Scientist: The most distinctive feature of this site is a phenylalanine on a helix near the target's C-terminal end, which several binder side chains touch at once. The target is restriction endonuclease subunit S from Mycoplasmopsis meleagridis, possibly just one domain of it, and the binder is a 78-residue minibinder.
Target sequence: EILDKFSSFSISIQKELRDELNARNKQYKYYLDNIFDTFNLYKSNIKSNKVFEVKLADICKFIRGKRITKKELTKEGYPVVSGGAKYLGYYSNFNREKEQITIAEYGTAGLIQWQEKDFWANDNCLTLEFDEKVLIKKFLYYFLKVKQEKIFESNINSFPQKLNMDFISNLLLKIPSLEKQNKIVDVLDNFESICSS
Starting binder: SEAEAFLRAIASSGDGNDSAIDQLVAILSDDDDDDDNEQIAEMFWSQLERLEKSAGSPGRERFVAEAKRRLREALAAS

Here is the predicted structure of the unmutated complex.
């Protein structure tokens, strides 16, 4: 399905880019080369079933939550995720759907968590946006958990401590096929299940 | 005894436990898809270490030790 999307995209884009190149100057050639580089990686990945390696920031956007005040917290509702390991409290609304990674920007800076419920991401809480047809959320979560201690060690030594955005942005992630990602996630989830019983 | 009950519980869920470790080995042993084996091994090892620190029973400790042993063997064979 993802491969079909890339195939259709590559055929259509290649034709359009060739026409545009014939009509445009050197500035457009730079953009065409970048698109062709992406297209070549896509074709190589399809044909060879090769692992795809990227910097985290090249495939993910870090999205800051929205601040709510202590007065706005409620006794019940959706959990409010901020910079700590525990919820800040609850709120009557949510701005993030369940089953997502959160990264603390401040507080316990760099803390990687998996959110099981719909939640409100506060302003110390980052979430990630990426193409889920290429990368499974839980696979990325487990990858980031491997890096947890190094992320903590990289924190900017300021007051208060802050997530080192350069460090986390430059993490290299090898992305196998979706099928392989699912198999890996299944094993890792199963380890958790066996040990929790 | 508690030890006997525990061993019986492991045997009852043994297919699930063995299946998870067998799947780990199969993933790392795939000759066509080994470019990411270091990253995958780190992911498996990291999860096992987290569970080892939280494990509160001899059976869980034995499961983690066996999974780590099989992981080392799979990496040495590749």
């Amino acid at each position: 399905e993802i491969l079909d999307k890339f195939s259709s995209f590559s055929i259509s884009i290649q034709k359009e880019l060739r026409d545009e190149l014939n009509a445009r100057n050197k500035q457009y050639k730079y953009y065409l080369d970048n698109i062709f580089d992406t297209f070549n990686l896509y074709k190589s990945n399809i044909k060879s079933n090769k692992v795809f390696e990227v910097k985290l920031a090249d495939i993910c956007k870090f999205i800051r939550g929205k601040r709510i005040t202590k007065k706005e917290l409620t006794k019940e509702g959706y959990p409010v995720v901020s910079g700590g390991a525990k919820y800040l409290g609850y709120y009557s609304n949510f701005n993030r759907e369940k089953e997502q990674i959160t990264i603390a920007e401040y507080g316990t800076a760099g803390l990687i968590q998996w959110q099981e419920k719909d939640f409100w991401a506060n302003d110390n809480c980052l979430t990630l946006e990426f193409d889920e047809k290429v990368l499974i959320k839980k696979f990325l979560y487990y990858f980031l958990k491997v890096k947890q201690e190094k992320i903590f060690e990289s924190n900017i030594n300021s007051f208060p401590q802050k997530l080192n955005m350069d460090f986390i942005s430059n993490l290299l992630l090898k992305i196998p096929s979706l099928e392989k990602q699912n198999k890996i996630v299944d094993v890792l989830d199963n380890f958790e299940s066996i040990c929790s019983s | 005894s508690e030890a006997e009950a525990f061993l019986r519980a492991i045997a009852s869920s043994g297919d699930g436990n063995d299946s998870a470790i067998d799947q780990l080995v199969a993933i790392l042993s795939d000759d066509d898809d080994d470019d990411d084996n270091e990253q995958i091994a780190e992911m498996f090892w990291s999860q096992l270490e987290r569970l080892e620190k939280s494990a509160g029973s001899p059976g869980r400790e034995r499961f983690v030790a066996e999974a780590k042993r099989r992981l080392r063997e799979a990496l040495a064979a590749s």

Colleague: That residue is the target's Phe191. Around it lie Val187, Leu188 and Ile194, with Phe139, Tyr142 and Phe143 forming a second greasy patch and lysines 174, 180 and 183 adding positive charge. The binder covers this with helices 2, 3 and 4 and an acidic loop. Structures and binding effects alike are judged in silico, from how a model rates each interface; nothing is measured.

Scientist: The first trial is leucine 51 to asparagine. Binder Leu51, on helix 3, lies against target Phe191, Glu192 and Cys195. What follows?

Colleague: The modelled interface holds level, so the parent sequence stays as it is. Asn51 keeps Cys195 and its side chain hydrogen-bonds to the backbone of Phe191, which probably offsets the lost greasy contact.

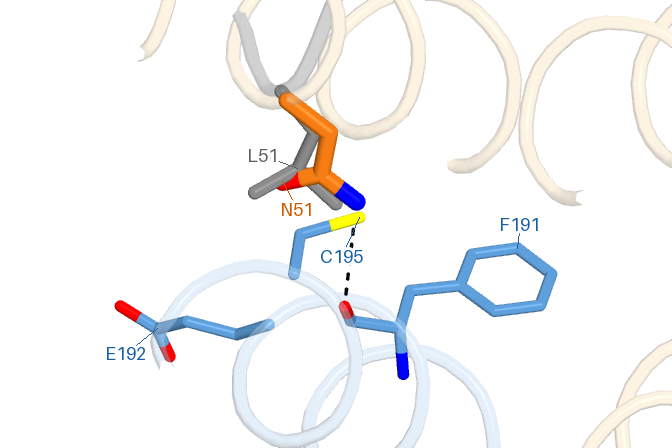
Leucine 51 (gray) to asparagine (orange), with target Phe191, Glu192 and Cys195 in blue. Dashes in these pictures mark polar contacts in a single prediction; the text counts only contacts that most of the models share.

Scientist: Next, alanine 20 to glutamate. Ala20, on helix 2, touches only target Phe191.

Colleague: The modelled interface deteriorates sharply, and the parent sequence is kept. Glu20 contacts Asn190 instead, with a hydrogen bond, and the whole pose shifts. A charged side chain is likely a poor match for an aromatic ring.

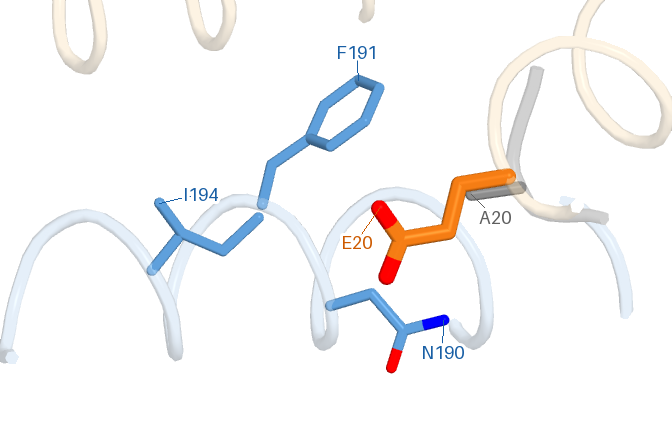
Alanine 20 to glutamate, with target Asn190, Phe191 and Ile194.

Scientist: Now four replacements together: aspartate 33 to glutamate, glutamate 42 to lysine, serine 46 to valine and arginine 60 to tyrosine. Asp33 holds target Lys180, partly through its own backbone. Glu42 only grazes Val146 and Lys147, Ser46 touches Val146, and Arg60 hydrogen-bonds to the backbone of Cys195 and Ser197.

Colleague: With all four in place, the modelled interface deteriorates, and none is carried forward. Glu33 loses Lys180, though neighbouring Asp34 forms a salt bridge with it. Lys42 and Val46 both rest on Val146. Tyr60 still meets Cys195 but has no hydrogen bond there. Those lost polar contacts may matter, but the trial cannot say which replacement does the harm.

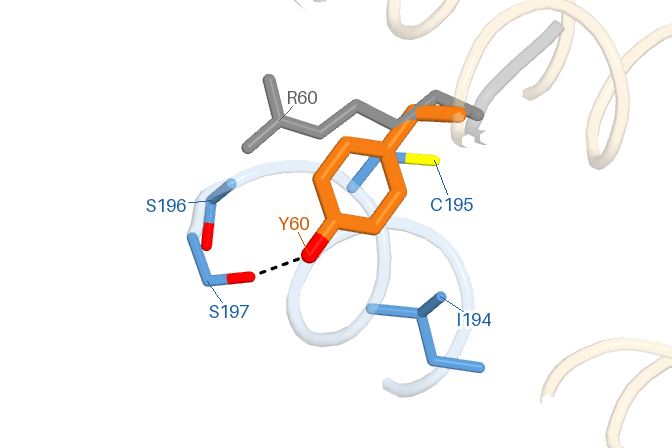
Arginine 60 to tyrosine, with target Ile194, Cys195, Ser196 and Ser197.

Scientist: Methionine 43 to glutamate, alone. Met43 sits mid-helix 3 against target Phe139, Tyr142, Phe143, Val146 and Leu188.

Colleague: This one makes the modelled interface much worse, so methionine stays. The model no longer places the binder with confidence, so no new contacts can be read. Putting a charge among greasy and aromatic side chains is the likely reason.

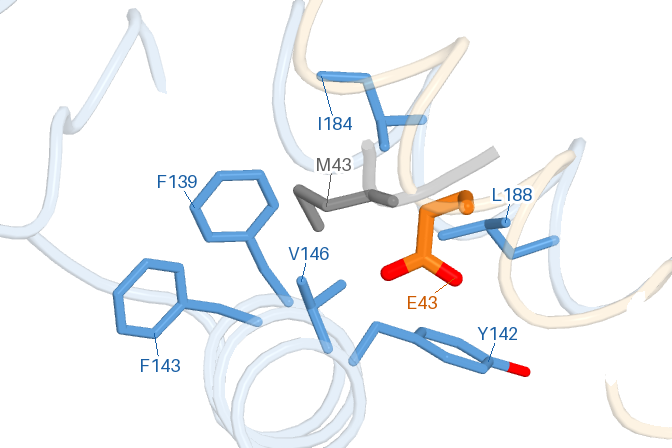
Methionine 43 to glutamate, with target Phe139, Tyr142, Phe143, Val146, Ile184 and Leu188.

Scientist: Then glycine 16 to aspartate with serine 46 to leucine. Gly16 is in a loop close to target Ile194, and Ser46 touches Val146.

Colleague: The modelled interface deteriorates, and the parent sequence is unchanged. Leu46 gains Lys145 and keeps Val146, while Asp16 touches nothing reliably. The pose shifts too, costing Asp33 its packing against Lys180 and Arg60 its bond to the Cys195 backbone. Extra bulk at 46 may contribute, but the pair is not separated.

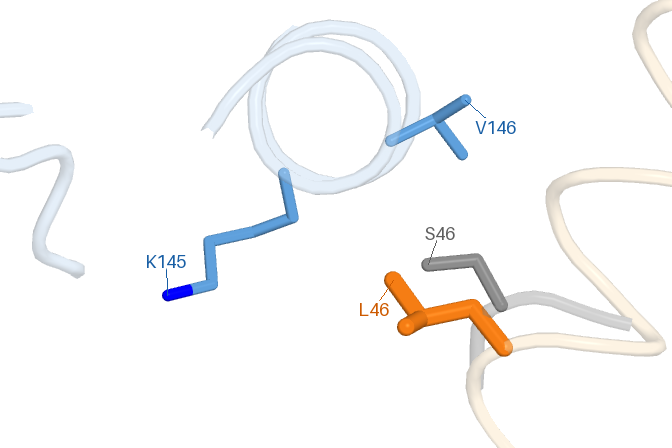
Serine 46 to leucine, with target Lys145 and Val146.

Scientist: Aspartate 35 to glutamate comes with leucine 75 to valine. Asp35, in the loop, touches target Val51, and its backbone hydrogen-bonds to Lys174. Leu75, on helix 4, has no target contact.

Colleague: Here the modelled interface improves, and both replacements join the parent sequence. Glu35 keeps the same contacts and Val75 still has none. Elsewhere, Gln23 gains Val187 while Phe44 loses Ile184. The contacts do not explain the gain, nor show which replacement brings it.

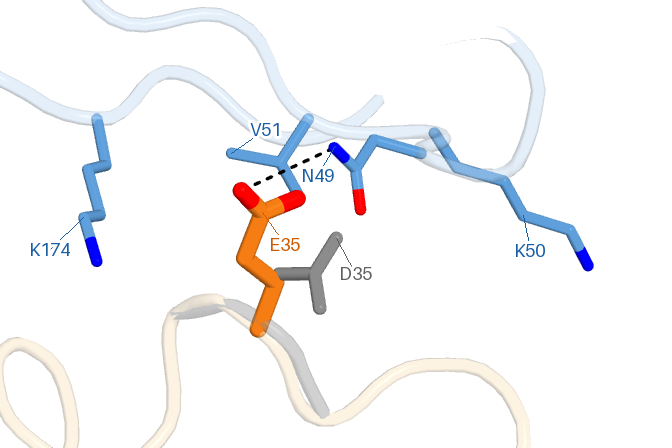
Aspartate 35 to glutamate, with target Asn49, Lys50, Val51 and Lys174.

Scientist: From that new parent sequence, aspartate 34 to proline. Asp34 is in the same loop and makes no lasting target contact.

Colleague: The modelled interface deteriorates, and Asp34 stays. Pro34 touches nothing either, but next door Asp33 loses its salt bridge with Lys180. Proline restricts the backbone, which may disturb the loop.

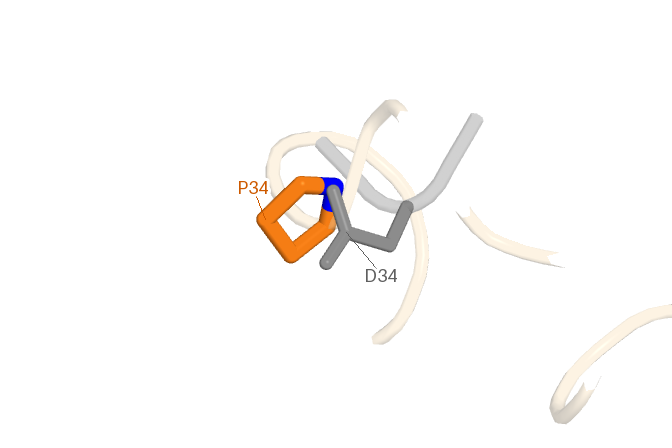
Aspartate 34 to proline, with no target residue close enough to be drawn.

Scientist: Alanine 11 to leucine and glutamine 47 to tyrosine. Ala11 is away from the target. Gln47, on helix 3, touches Leu188 and Phe191 and hydrogen-bonds to the Leu188 backbone and to Glu192.

Colleague: That pair costs a great deal: the modelled interface deteriorates badly, and neither is kept. The predicted placement is too uncertain to give contacts. Tyrosine's greater bulk may not fit where Gln47 sits, though Leu11 could share the blame.

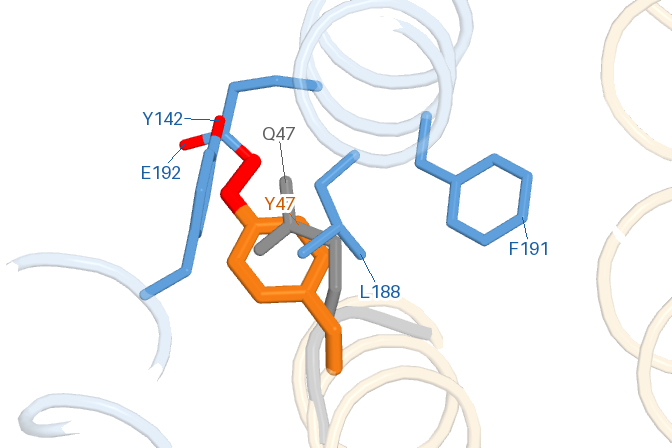
Glutamine 47 to tyrosine, with target Tyr142, Leu188, Phe191 and Glu192.

Scientist: Four at once: alanine 11 to leucine, alanine 20 to phenylalanine, glutamine 39 to aspartate and methionine 43 to glutamate. Ala20 and Met43 have the contacts already described. Gln39 touches target Phe143 and Lys174, and its side chain bonds to the Lys174 backbone.

Colleague: Again the modelled interface is far worse, and the parent sequence stands. No confident placement emerges. Glu43 alone has a similar effect in its own trial, so it is a likely contributor; the other three cannot be judged.

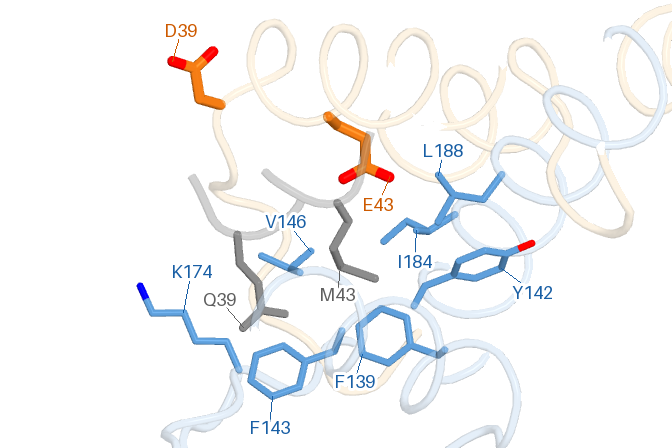
Methionine 43 to glutamate and glutamine 39 to aspartate, with target Phe139, Tyr142, Phe143, Val146, Lys174, Ile184 and Leu188.

Scientist: Alanine 20 to phenylalanine returns, now with arginine 60 to alanine. Ala20 touches Phe191; Arg60 touches Cys195 and bonds to its backbone.

Colleague: Together they make the modelled interface deteriorate by a wide margin, and both are dropped. Phe20 lies on Asn190 rather than Phe191, and Ala60 reaches nothing. Excess size at 20 and a lost polar contact at 60 are both plausible causes.

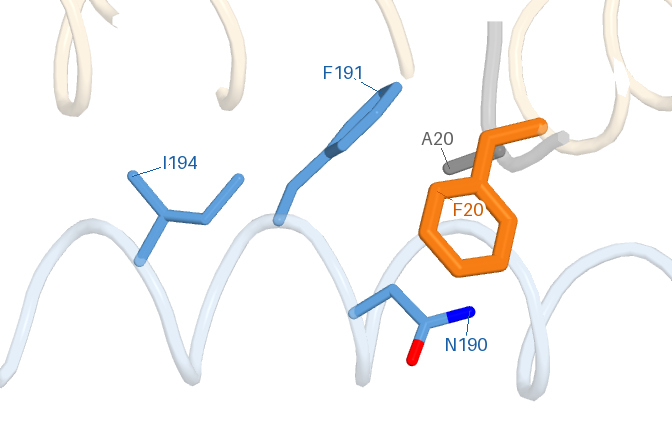
Alanine 20 to phenylalanine, with target Asn190, Phe191 and Ile194.

Scientist: Isoleucine 27 to valine, with aspartate 36 to tyrosine. Ile27, on helix 2, covers target Lys183 and Ile184. Asp36, in the loop, touches Val51 and Lys174 and forms a salt bridge with Lys180.

Colleague: The modelled interface deteriorates greatly, and the parent sequence is retained. Yet Tyr36 gains contacts, reaching Ile175 and Pro176 and bonding to the backbone of Phe52 and Ile175. Val27 keeps Lys183 but loses Ile184. Losing the acid that pairs with Lys180 may outweigh the additions, so more contacts need not mean a better prediction.

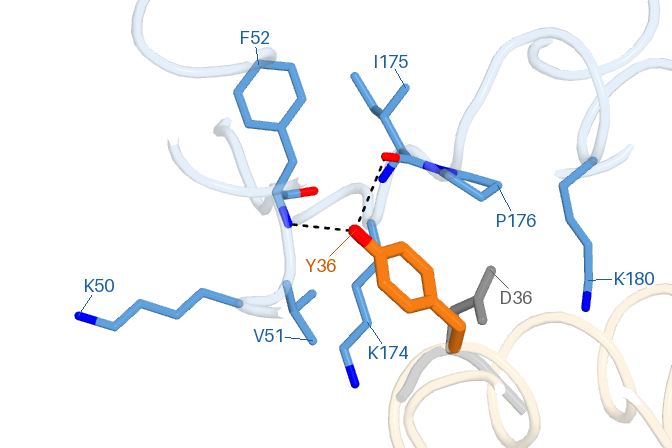
Aspartate 36 to tyrosine, with target Lys50, Val51, Phe52, Lys174, Ile175, Pro176 and Lys180.

Scientist: Serine 46 to aspartate, by itself. Ser46 rests on target Val146.

Colleague: The modelled interface deteriorates, and serine remains. Asp46 touches the same valine, so the contact list does not explain the loss; a charge beside an aliphatic side chain may be unfavorable.

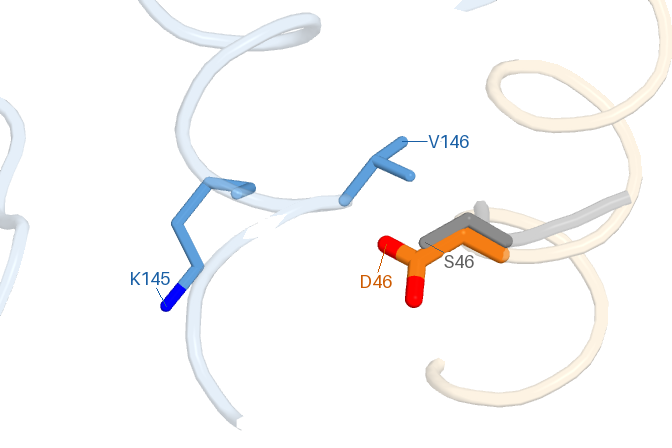
Serine 46 to aspartate, with target Lys145 and Val146.

Scientist: Isoleucine 27 to glutamate and glutamine 47 to valine. Ile27 covers Lys183 and Ile184; Gln47 has its hydrogen bonds to the Leu188 backbone and Glu192.

Colleague: Much worse: the modelled interface deteriorates, the pose is not confidently predicted, and the parent sequence carries on. Glu27 gives up a greasy side chain and Val47 cannot hydrogen-bond through its side chain. Either could be responsible.

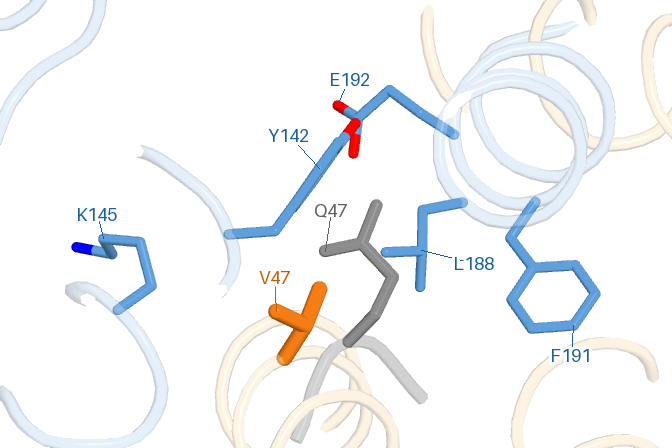
Glutamine 47 to valine, with target Tyr142, Lys145, Leu188, Phe191 and Glu192.

Scientist: Glutamine 23 to methionine, isoleucine 40 to glutamate, methionine 43 to valine and phenylalanine 44 to valine. In the parent sequence, Gln23 touches target Val187, Ile40 touches Ile184, Met43 fills the aromatic patch, and Phe44 covers Val187 and Leu188.

Colleague: The modelled interface deteriorates heavily, and all four are discarded. The model cannot settle on a pose. Smaller side chains at 43 and 44 and a charge at 40 probably weaken the greasy core, but their shares are unknown.

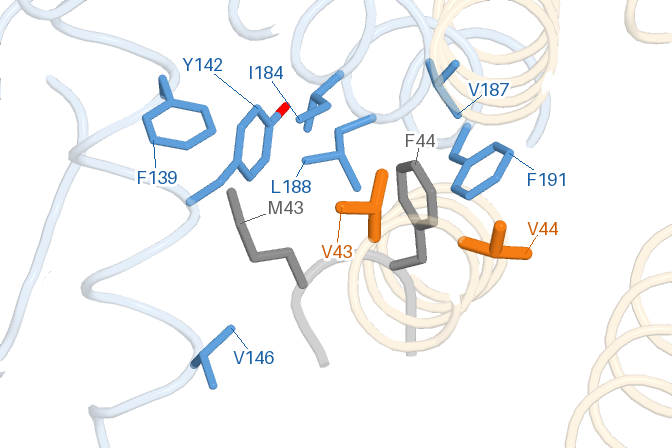
Methionine 43 to valine and phenylalanine 44 to valine, with target Phe139, Tyr142, Val146, Ile184, Val187, Leu188 and Phe191.

Scientist: Serine 13 to leucine, alanine 20 to threonine, leucine 51 to asparagine and arginine 60 to lysine. Ser13 touches no target residue. Ala20 meets Phe191, Leu51 meets Phe191, Glu192 and Cys195, and Arg60 bonds to the Cys195 backbone.

Colleague: As a set, they improve the modelled interface, and all four enter the parent sequence. Thr20 touches Val187, Asn190 and Phe191. Asn51 bonds to the Phe191 backbone, and Lys60 to the backbone of Cys195 and Ser197. Gln47 loses both its hydrogen bonds, however. The added polar contacts near the C-terminal end may help, but no single replacement earns the credit.

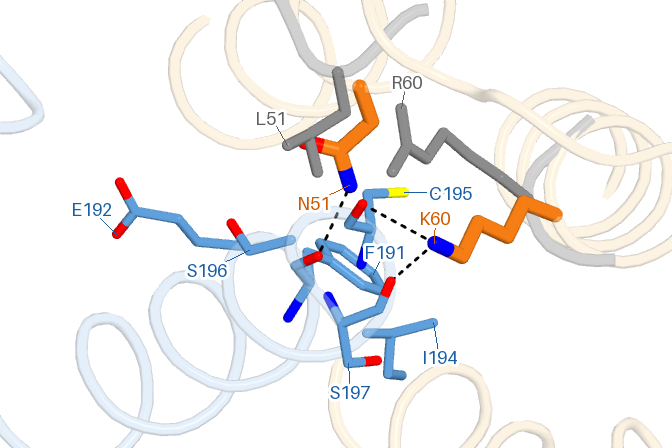
Arginine 60 to lysine and leucine 51 to asparagine, with target Phe191, Glu192, Ile194, Cys195, Ser196 and Ser197.

Scientist: Leucine 24 to methionine, alone. Leu24, on helix 2, lies on target Phe191.

Colleague: The modelled interface improves, and Met24 is carried forward. It touches the same phenylalanine, so the contacts alone do not explain the gain. Methionine's longer, more flexible side chain may suit the ring better.

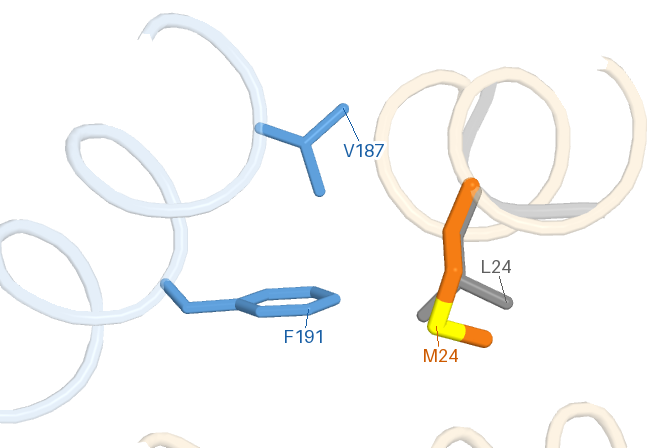
Leucine 24 to methionine, with target Val187 and Phe191.

Scientist: Threonine 20 to tyrosine, methionine 43 to isoleucine, lysine 60 to methionine and phenylalanine 63 to valine. Thr20 and Met43 keep the contacts described. Lys60 touches Cys195 and bonds to the Ser197 backbone, and Phe63 covers Phe191 and Ile194.

Colleague: The modelled interface deteriorates severely, and the parent sequence is unchanged. Ile43 loses Tyr142 and Leu188, Met60 loses its hydrogen bond, and Val63 loses Ile194. Tyr20 gains Ile194 but loses Val187. Poorer greasy coverage is a likely factor, though the four are not separated.

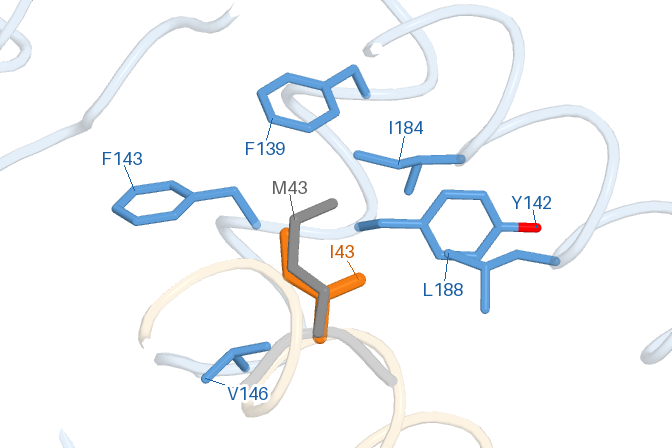
Methionine 43 to isoleucine, with target Phe139, Tyr142, Phe143, Val146, Ile184 and Leu188.

Scientist: Glutamine 39 to tyrosine, leucine 48 to methionine, asparagine 51 to valine and valine 64 to methionine. Gln39 touches Phe143 and bonds to the Lys174 backbone, Leu48 lies on Phe191, Asn51 bonds to the Phe191 backbone, and Val64 skims Cys195.

Colleague: The modelled interface is much the worse for it, and none is kept. Tyr39 moves to Val51 and Pro176, Met48 stays on Phe191, Val51 touches Glu192 but cannot make the old hydrogen bond, and Met64 meets Cys195. The pose shifts, and the loop loses backbone bonds to Lys174 and Lys180. Losing polar contacts at 39 and 51 may contribute.

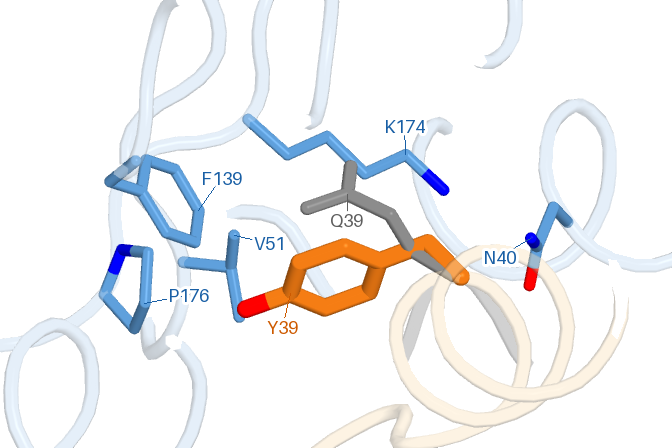
Glutamine 39 to tyrosine, with target Asn40, Val51, Phe139, Lys174 and Pro176.

Scientist: Which sequence stands as the overall best?

Colleague: The one carrying Met24, predicted to be far better than the start. It differs at seven positions: Leu13, Thr20, Met24, Glu35, Asn51, Lys60 and Val75.
Final binder: SEAEAFLRAIASLGDGNDSTIDQMVAILSDDDDDEDNEQIAEMFWSQLERNEKSAGSPGKERFVAEAKRRLREAVAAS

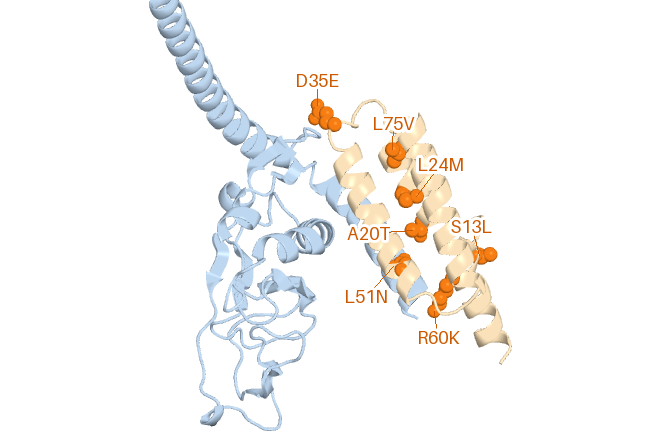
The whole final complex, target pale blue and binder pale orange, with the side chains that differ from the start as orange spheres.

Scientist: So what does this target want from a binder?

Colleague: The predictions favor a greasy core with polar edges. Position 43 wants methionine against the Phe139 to Val146 patch: glutamate alone is strongly disfavored, and valine and isoleucine appear only in losing sets. Ile27, Ile40, Phe44 and Phe63 are best left greasy and full-sized, though that evidence comes from combined replacements.

Around Phe191, methionine at 24 is favored on its own. Position 20 seems to want something small: threonine sits in a winning set, glutamate alone fails badly, and phenylalanine and tyrosine appear only in losing sets. At 51, asparagine alone matches leucine and later belongs to a winning set. At 60, a basic side chain that reaches the backbone near Cys195 and Ser197 looks preferable to tyrosine, alanine or methionine, again from mixed trials.

Keep glutamine at 39 and 47, with less certainty, since their replacements are never tested alone. Keep serine at 46, where aspartate alone does worse and valine and leucine fail in company. In the loop, keep acids facing Lys180 and avoid proline at 34. Above all, avoid charge in the greasy core, and do not trust a longer contact list by itself.